# A nanobody against an actinomycete carrier domain

The surface covered by this nanobody consisted of a largely hydrophobic helical stretch, with an aspartate at one end and an arginine-bearing segment nearby. It belonged to a carrier domain-containing protein from Actinomycetes.

Target sequence: MITVVSDEVVRTTTLDIIVDELELDIEPADVDVDADLIDVYGADSLGLIQVLARVNKQLSIRVPREQVVDLRTVTLLVQRIIEIRDGKGADQ

Starting nanobody: EVQLVESGGGLVQAGGSLRLSCAASGSFSGILIMGWYRQAPGKQRVVVASISSSGRTEYSNSVKGRFTISRDNAKNTVYLQMNSLKPEDTAVYYCWLFDGDYSLYWGQGTQVTVSS

A model of the two together, with the target as the first chain:
């Protein structure tokens, strides 16, 4: 079976990365996926860059850095990762 | 292999100035962003300033108007001019670089100490 990273694996992996790289003192399951990562969870620009770097390393997905201003929630970031995995919007 | 070499740290009296430099060398896939963060003992890091390949800058509110980030693309070097220094600016300052392969690199840090 050819392994395609499932939506669930993308979601759980991205949550784990965010909790770890942003040093959130909460469980991944307790993250409000629609909350603003900067305003609610205190992410800084370097922390978000570290998330992008880690997503690339673990999932082989390169989310363009300039898009991070529009991807300030877990929900939006996961949606963008899935789109790129599926070949949508990867043409930049 | 990428190396970031920081310089310019030291001890300075409040109101003084320092200029930090960070030169990137080695094999990397271009520079998307370079920047600085600082960390004081027992505190979380604070991103100080960053500059993109196109020259777009960002600053934390605590340093706006006092610090200026700049870069020399020919030398792959980023600078942080720090004016009107305050004791609250005392920290280890780290340079970082995000390259075109989405790899993140950082230096070993340089101590800045501002005495009153």
């Amino acid at each position: 079976m050819i392994t395609v990273v499932s939506d669930e694996v993308v979601r759980t992996t991205t949550l784990d990365i965010i909790v770890d790289e942003l040093e959130l003192d909460i469980e991944p399951a307790d993250v409000d996926v629609d909350a603003d990562l900067i305003d609610v969870y205190g992410a800084d620009s370097l922390g978000l860059i570290q998330v992008l770097a880690r997503v690339n390393k673990q999932l082989s997905i390169r989310v363009p850095r300039e898009q991070v201003v529009d991807l300030r929630t877990v929900t939006l970031l996961v949606q963008r990762i899935i789109e790129i995995r599926d070949g949508k919007g990867a043409d930049q | 292999e990428v190396q970031l070499v920081e310089s310019g740290g030291g001890l300075v009296q409040a109101g003084g100035s320092l200029r930090l430099s960070c030169a990137a060398s080695g094999s990397f896939s271009g520079i998307l962003i370079m920047g600085w963060y600082r960390q004081a003992p027992g505190k979380q890091r604070v991103v100080v300033a960053s500059i993109s390949s196109s020259g777009r800058t960002e600053y934390s509110n605590s340093v706006k108007g006092r610090f200026t980030i700049s870069r020399d693309n020919a030398k792959n070097t980023v600078y942080l001019q720090m004016n009107s220094l305050k004791p609250e600016d005392t920290a280890v300052y780290y340079c970082w670089l995000f390259d075109g392969d989405y790899s993140l690199y950082w230096g070993q840090g340089t101590q800045v100490t501002v005495s009153s």

Residues are numbered sequentially along each chain, without an antibody scheme. The target's helix presented Leu46, Ile49, Gln50, Leu52, Ala53 and Asn56, flanked by Asp44 and by the segment from Arg62 to Arg65. The nanobody met this surface mainly with its third complementarity-determining loop (CDR3) and its framework.

Each round mutated the running best, initially the starting design, and was compared with it. All structures, and every rise or fall in binding, were computational predictions that no measurement confirmed.

## CDR3 along the target helix

Round 1 changed the nanobody's Phe98 to Tyr and Leu104 to Tyr, and computed binding went down sharply. Phe98 had rested against the target's Ile49, Ala53 and Arg65, and Leu104 against Leu46 and Gln50. The variant could not be placed reliably on the target. Extra bulk and polar hydroxyls may have suited this greasy patch poorly, but the two effects could not be separated.

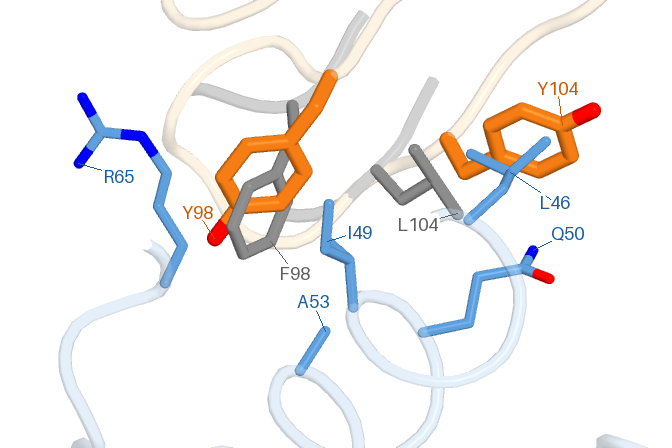
Phe98 to Tyr and Leu104 to Tyr, with old side chains in gray, new ones in orange, and target residues Leu46, Ile49, Gln50, Ala53 and Arg65 in blue. Here and below, any dashes link polar atoms that lie close in one sampled model; some don't hold up in repeat predictions, and the text doesn't count them.

In round 2, Tyr102 to Gly gave a much lower predicted affinity. The tyrosine had lain against the target's Leu52, Asn56, Arg62 and Val63 and hydrogen-bonded to the Val63 backbone. Glycine has no side chain to fill that space, which probably explains why no dependable complex emerged.

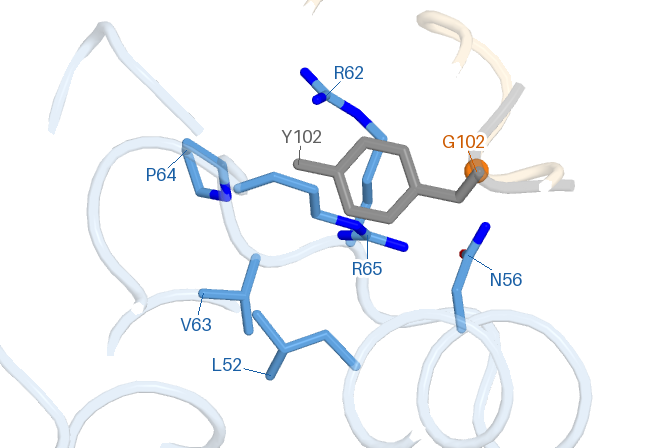
Tyr102 to Gly, with the target's Leu52, Asn56 and Arg62 to Arg65.

Round 3 paired Trp96 to Val with Tyr102 to Thr. Computed binding fell steeply, and the binding mode became uncertain. Trp96 had covered the target's Leu46 and Ile49, so both mutations replaced a broad interface ring with a short, branched side chain. Threonine has a hydroxyl, but presumably could not reach as far as tyrosine's.

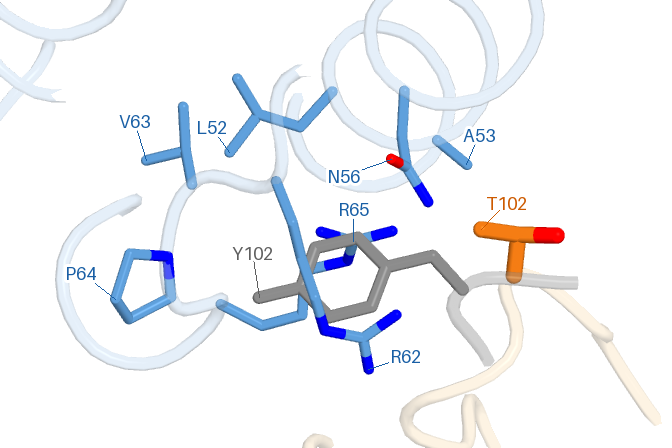
Tyr102 to Thr, with target residues including Leu52, Asn56, Arg62 and Val63.

With Gly100 to Asp and Leu104 to Phe in round 4, predicted affinity was far lower. Gly100 had made a backbone hydrogen bond to the target's Arg62, while Leu104 had contacted the helix. The model found no convincing arrangement for the variant, and this round alone could not say whether the new charge or the new ring was responsible.

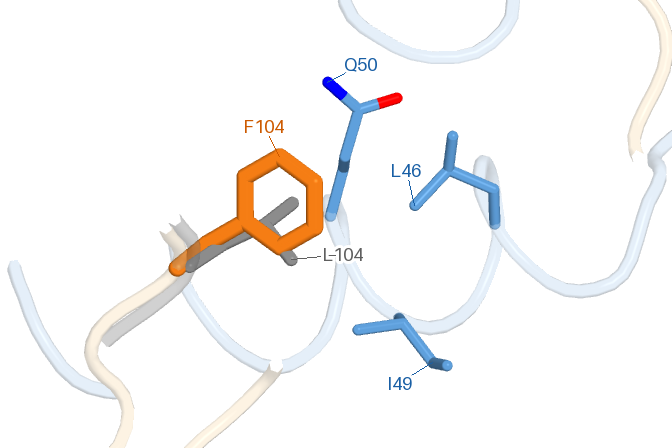
Leu104 to Phe, overlaid on the earlier design's pose, with the target's Leu46, Ile49 and Gln50.

## CDR2 and CDR1

Round 5 changed Glu58 to Ile in CDR2, and computed binding went down a long way. The glutamate had only grazed the target's Ser45, yet the variant had no trustworthy placement. Isoleucine removed a charge beside a polar residue, but so slight a contact did not explain the size of the loss.

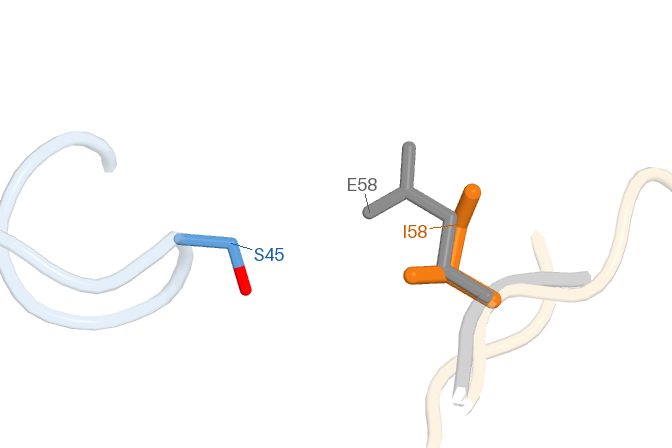
Glu58 to Ile, overlaid on the earlier design's pose, with the target's Ser45.

The nanobody's Arg56 to Ser, also in CDR2, made up round 6. Predicted affinity was again much lower, with the complex poorly defined. This arginine had made no lasting contact with the target, so the contacts offered no explanation.

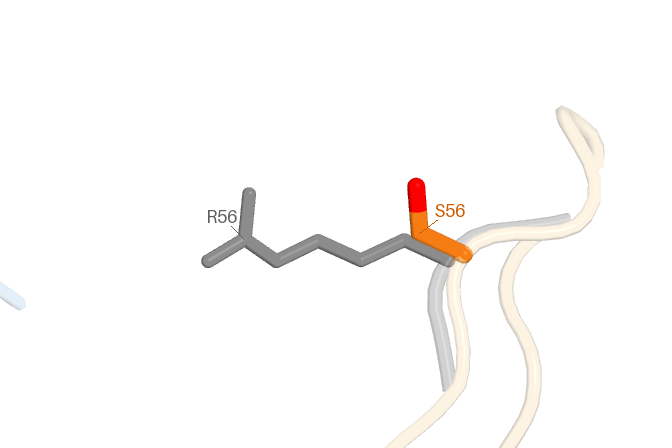
Arg56 to Ser in the nanobody, overlaid on the earlier design's pose, with no target residue near enough to draw.

In round 7, Ile33 to Val in CDR1 brought a large drop in computed binding. Valine still touched the target's Ile49 and Arg65, as isoleucine had, but the nanobody's Tyr102 lost its contact with Leu52. Removing a single methyl group may therefore have loosened the fit elsewhere in the interface.

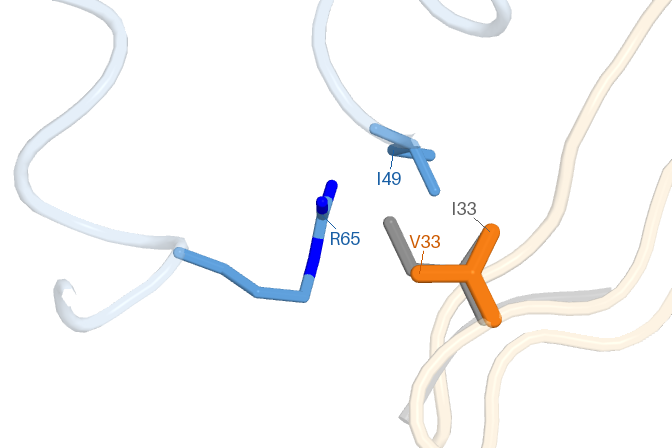
Ile33 to Val, with the target's Ile49 and Arg65.

Round 8 combined Ile33 to Thr with Glu58 to Leu, and predicted affinity was far lower. No reliable complex was obtained. Threonine made the side chain facing the target's Ile49 smaller and more polar, while leucine removed the charge near Ser45. Either mutation could have contributed.

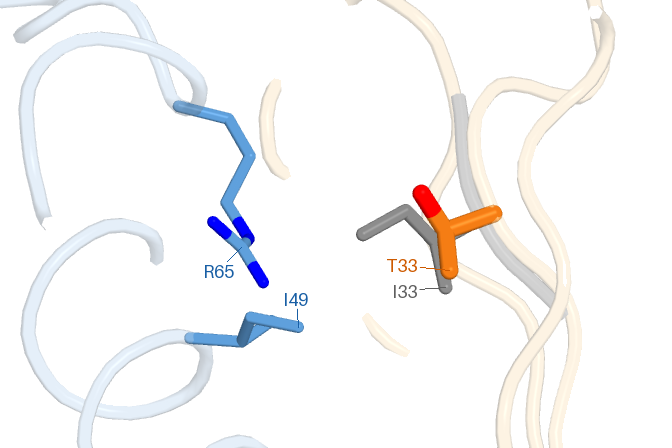
Ile33 to Thr, overlaid on the earlier design's pose, with the target's Ile49 and Arg65.

## CDR3 beside the target's arginines

Phe98 to Glu and Asp101 to Asn came together in round 9, and computed binding went down heavily. Asp101 had formed a salt bridge with the target's Arg62 and a backbone hydrogen bond to Asn56. Neutral asparagine cannot make that salt bridge, and glutamate put a charge where a ring had covered Ile49 and Ala53. Both were plausible reasons why the variant had no clear docking position.

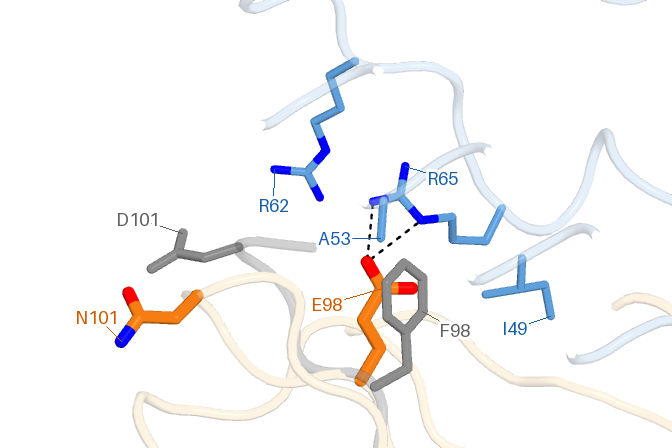
Phe98 to Glu and Asp101 to Asn, with the target's Ile49, Ala53, Arg62 and Arg65.

Round 10 tested Tyr102 to His, for which predicted affinity was much lower. Histidine is aromatic and can form hydrogen bonds, but it is shorter and more polar than tyrosine. It probably could not both cover the target's Leu52 and reach the Val63 backbone, although its placement was too uncertain to tell.

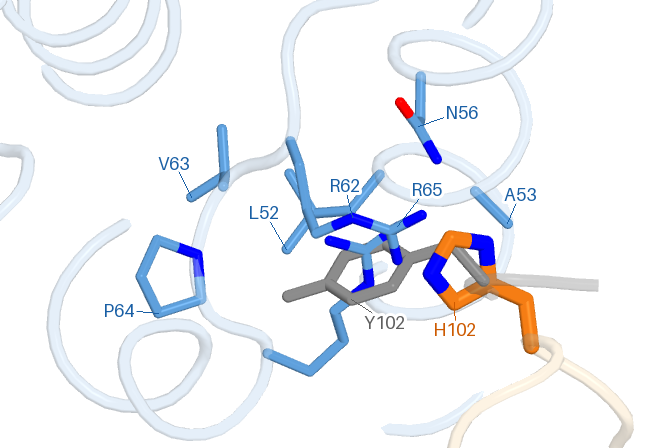
Tyr102 to His, with target residues including Leu52, Asn56, Arg62 and Val63.

Computed binding also fell sharply with Tyr102 to Pro in round 11. Proline offers neither the aromatic surface nor the hydroxyl, and it restricts the backbone. Any of these differences might have left the complex unresolved.

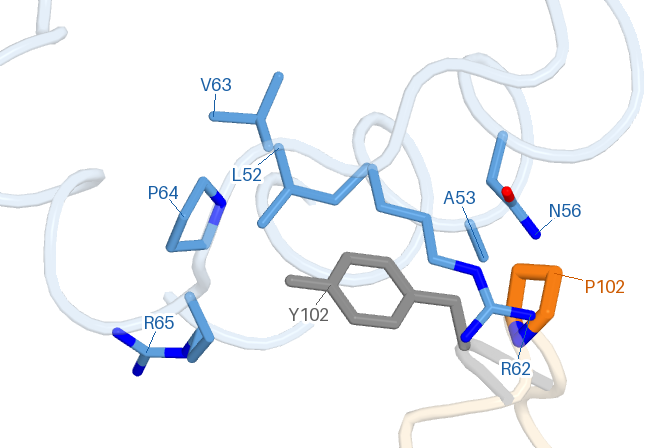
Tyr102 to Pro, overlaid on the earlier design's pose, with target residues including Leu52, Asn56, Arg62 and Val63.

Round 12 changed Tyr102 to Phe, and predicted affinity was far lower. The ring still sat against the target's Leu52, Asn56, Arg62 and Val63, but the hydrogen bond to the Val63 backbone was gone. Since these amino acids differ only by a hydroxyl, the comparison suggested that the ring alone was insufficient and the hydrogen bond mattered greatly.

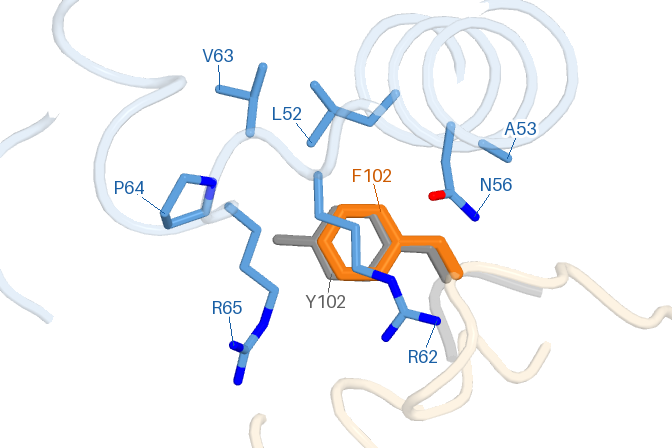
Tyr102 to Phe, with target residues including Leu52, Asn56, Arg62 and Val63.

## Side chains facing the target's Ile49

In round 13, Trp96 to Pro sent computed binding far down, and the nanobody had no well-defined position. Like valine earlier, proline was probably too small to replace the indole ring over the target's Leu46 and Ile49. It may also have disturbed the strand leading into CDR3.

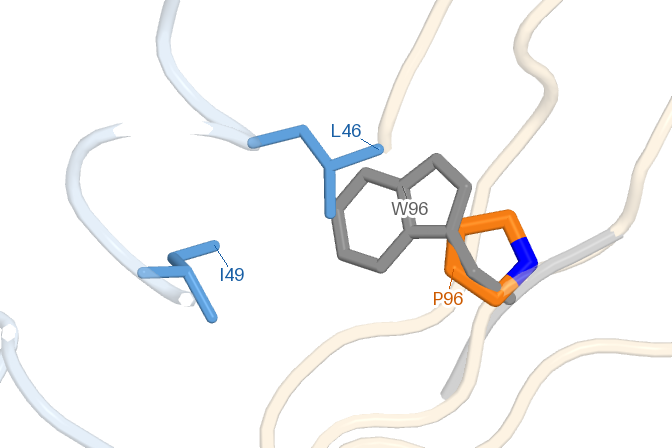
Trp96 to Pro, overlaid on the earlier design's pose, with the target's Leu46 and Ile49.

Round 14, Ile33 to Pro, yielded a much lower predicted affinity and no credible model of the complex. Valine, threonine and proline all offer less hydrophobic bulk than isoleucine, suggesting that the space beside the target's Ile49 and Arg65 called for the full side chain.

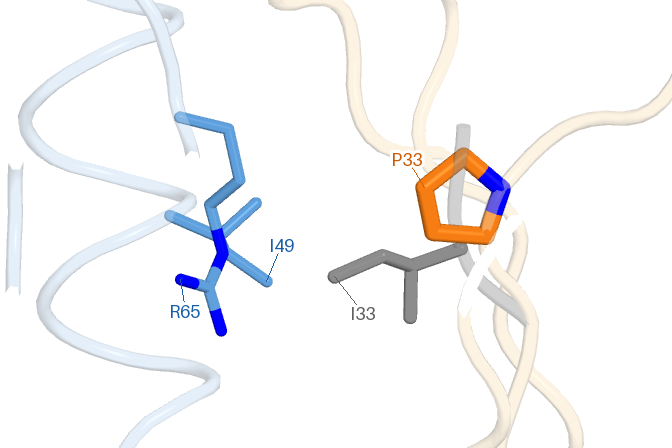
Ile33 to Pro, overlaid on the earlier design's pose, with the target's Ile49 and Arg65.

## CDR3 from position 100 to 104

Round 15 tested Gly100 to Asp alone. Computed binding went up, and the variant became the running best. Aspartate kept the backbone hydrogen bond to the target's Arg62 and added no contact, so the contacts did not account for the gain. Replacing flexible glycine may have steadied the loop. In hindsight, the loss in round 4 probably came from Phe104, alone or in combination with the aspartate.

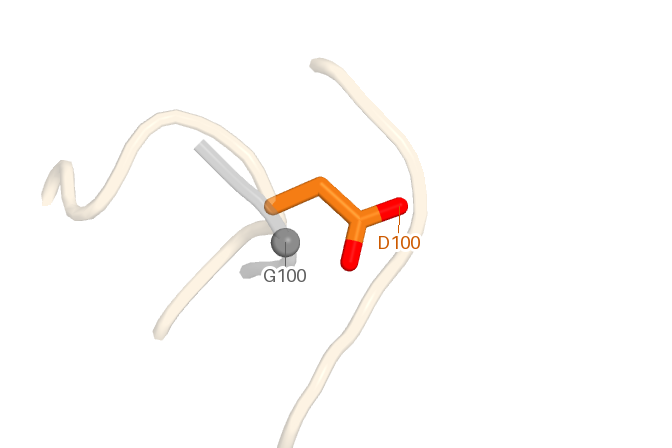
Gly100 to Asp, with no target residue near enough to draw.

Round 16 changed Gly30 to Ser in CDR1 and Asp100 to Ala. Predicted affinity was higher, and both mutations were carried forward in the new running best. Position 30 had no stable target contact before or after, and alanine preserved the backbone hydrogen bond to the target's Arg62. A negative charge at position 100 thus appeared unnecessary. Stiffer loops were a possible explanation, but neither mutation could be credited separately.

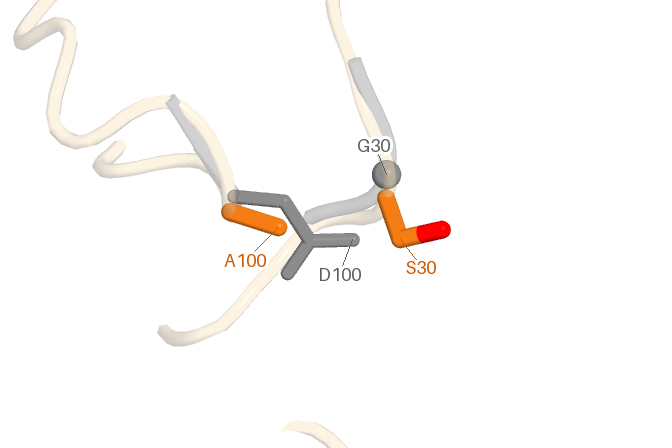
Gly30 to Ser and Asp100 to Ala, with no target residue near enough to draw.

With Leu104 to Ile in round 17, computed binding was essentially unchanged, so the running best kept leucine. By then Leu104 touched the target's Leu46, Ile49 and Gln50. Isoleucine retained Ile49 and Gln50 but exchanged Leu46 for Ala53, apparently an even trade between side chains of equal size.

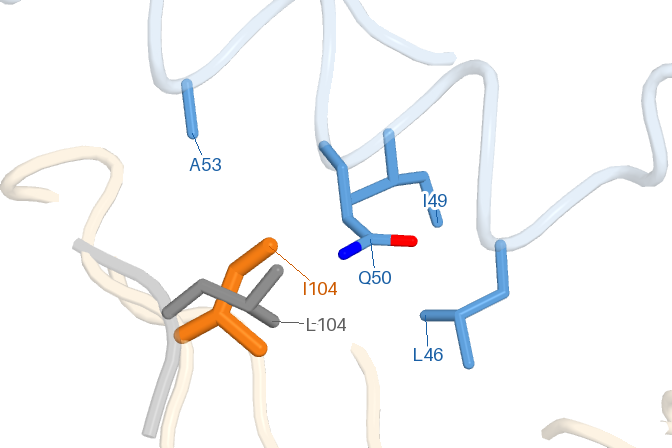
Leu104 to Ile, with the target's Leu46, Ile49, Gln50 and Ala53.

Round 18 changed Tyr102 to Ala, and predicted affinity was far lower than for the running best, with no secure placement on the target. A methyl group presumably could neither fill the space by the target's Leu52 nor replace the hydrogen bond to Val63, even with Ser30 and Ala100 present.

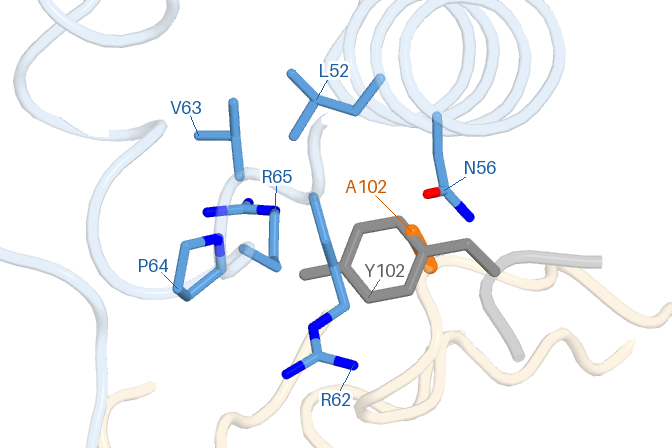
Tyr102 to Ala, with the target's Leu52, Asn56 and Arg62 to Arg65.

## The whole interface

The best design overall came from round 16 and differed from the start by Gly30 to Ser and Gly100 to Ala. Its predicted affinity was much higher than the starting design's, and its interface was modelled with confidence.

Final nanobody: EVQLVESGGGLVQAGGSLRLSCAASGSFSSILIMGWYRQAPGKQRVVVASISSSGRTEYSNSVKGRFTISRDNAKNTVYLQMNSLKPEDTAVYYCWLFDADYSLYWGQGTQVTVSS

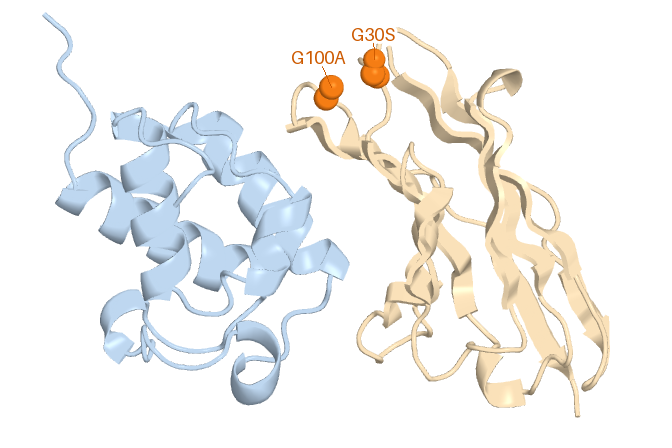
The whole final complex, with the target in pale blue, the nanobody in pale orange and the side chains that differ from the start as orange spheres.

The predictions favored hydrophobic cover for the target's Leu46, Ile49 and Ala53, supplied by the nanobody's Trp96, Phe98 and a medium-sized aliphatic residue, leucine or isoleucine, at 104. Framework residues Tyr37, Val47 and Trp106 also contacted Leu46, while the nanobody's Arg45 formed a salt bridge with the target's Asp44 and a hydrogen bond to Gln50. These framework positions were never varied.

Beside the target's Arg62 and Val63, the predictions favored tyrosine at 102, with both ring and hydroxyl, over every substitute tried. Asp101 supplied the salt bridge to Arg62, though it was never mutated alone. Position 100 bonded through its backbone and did better in designs without glycine there. Near the target's Arg65, isoleucine was preferred at 33.

The predictions argued against shrinking the nanobody's residues 33, 96 or 102 and, less certainly, against aromatic rings at 104 or added polarity at 98. They also favored keeping its Arg56 and Glu58, although these made little or no contact with the target.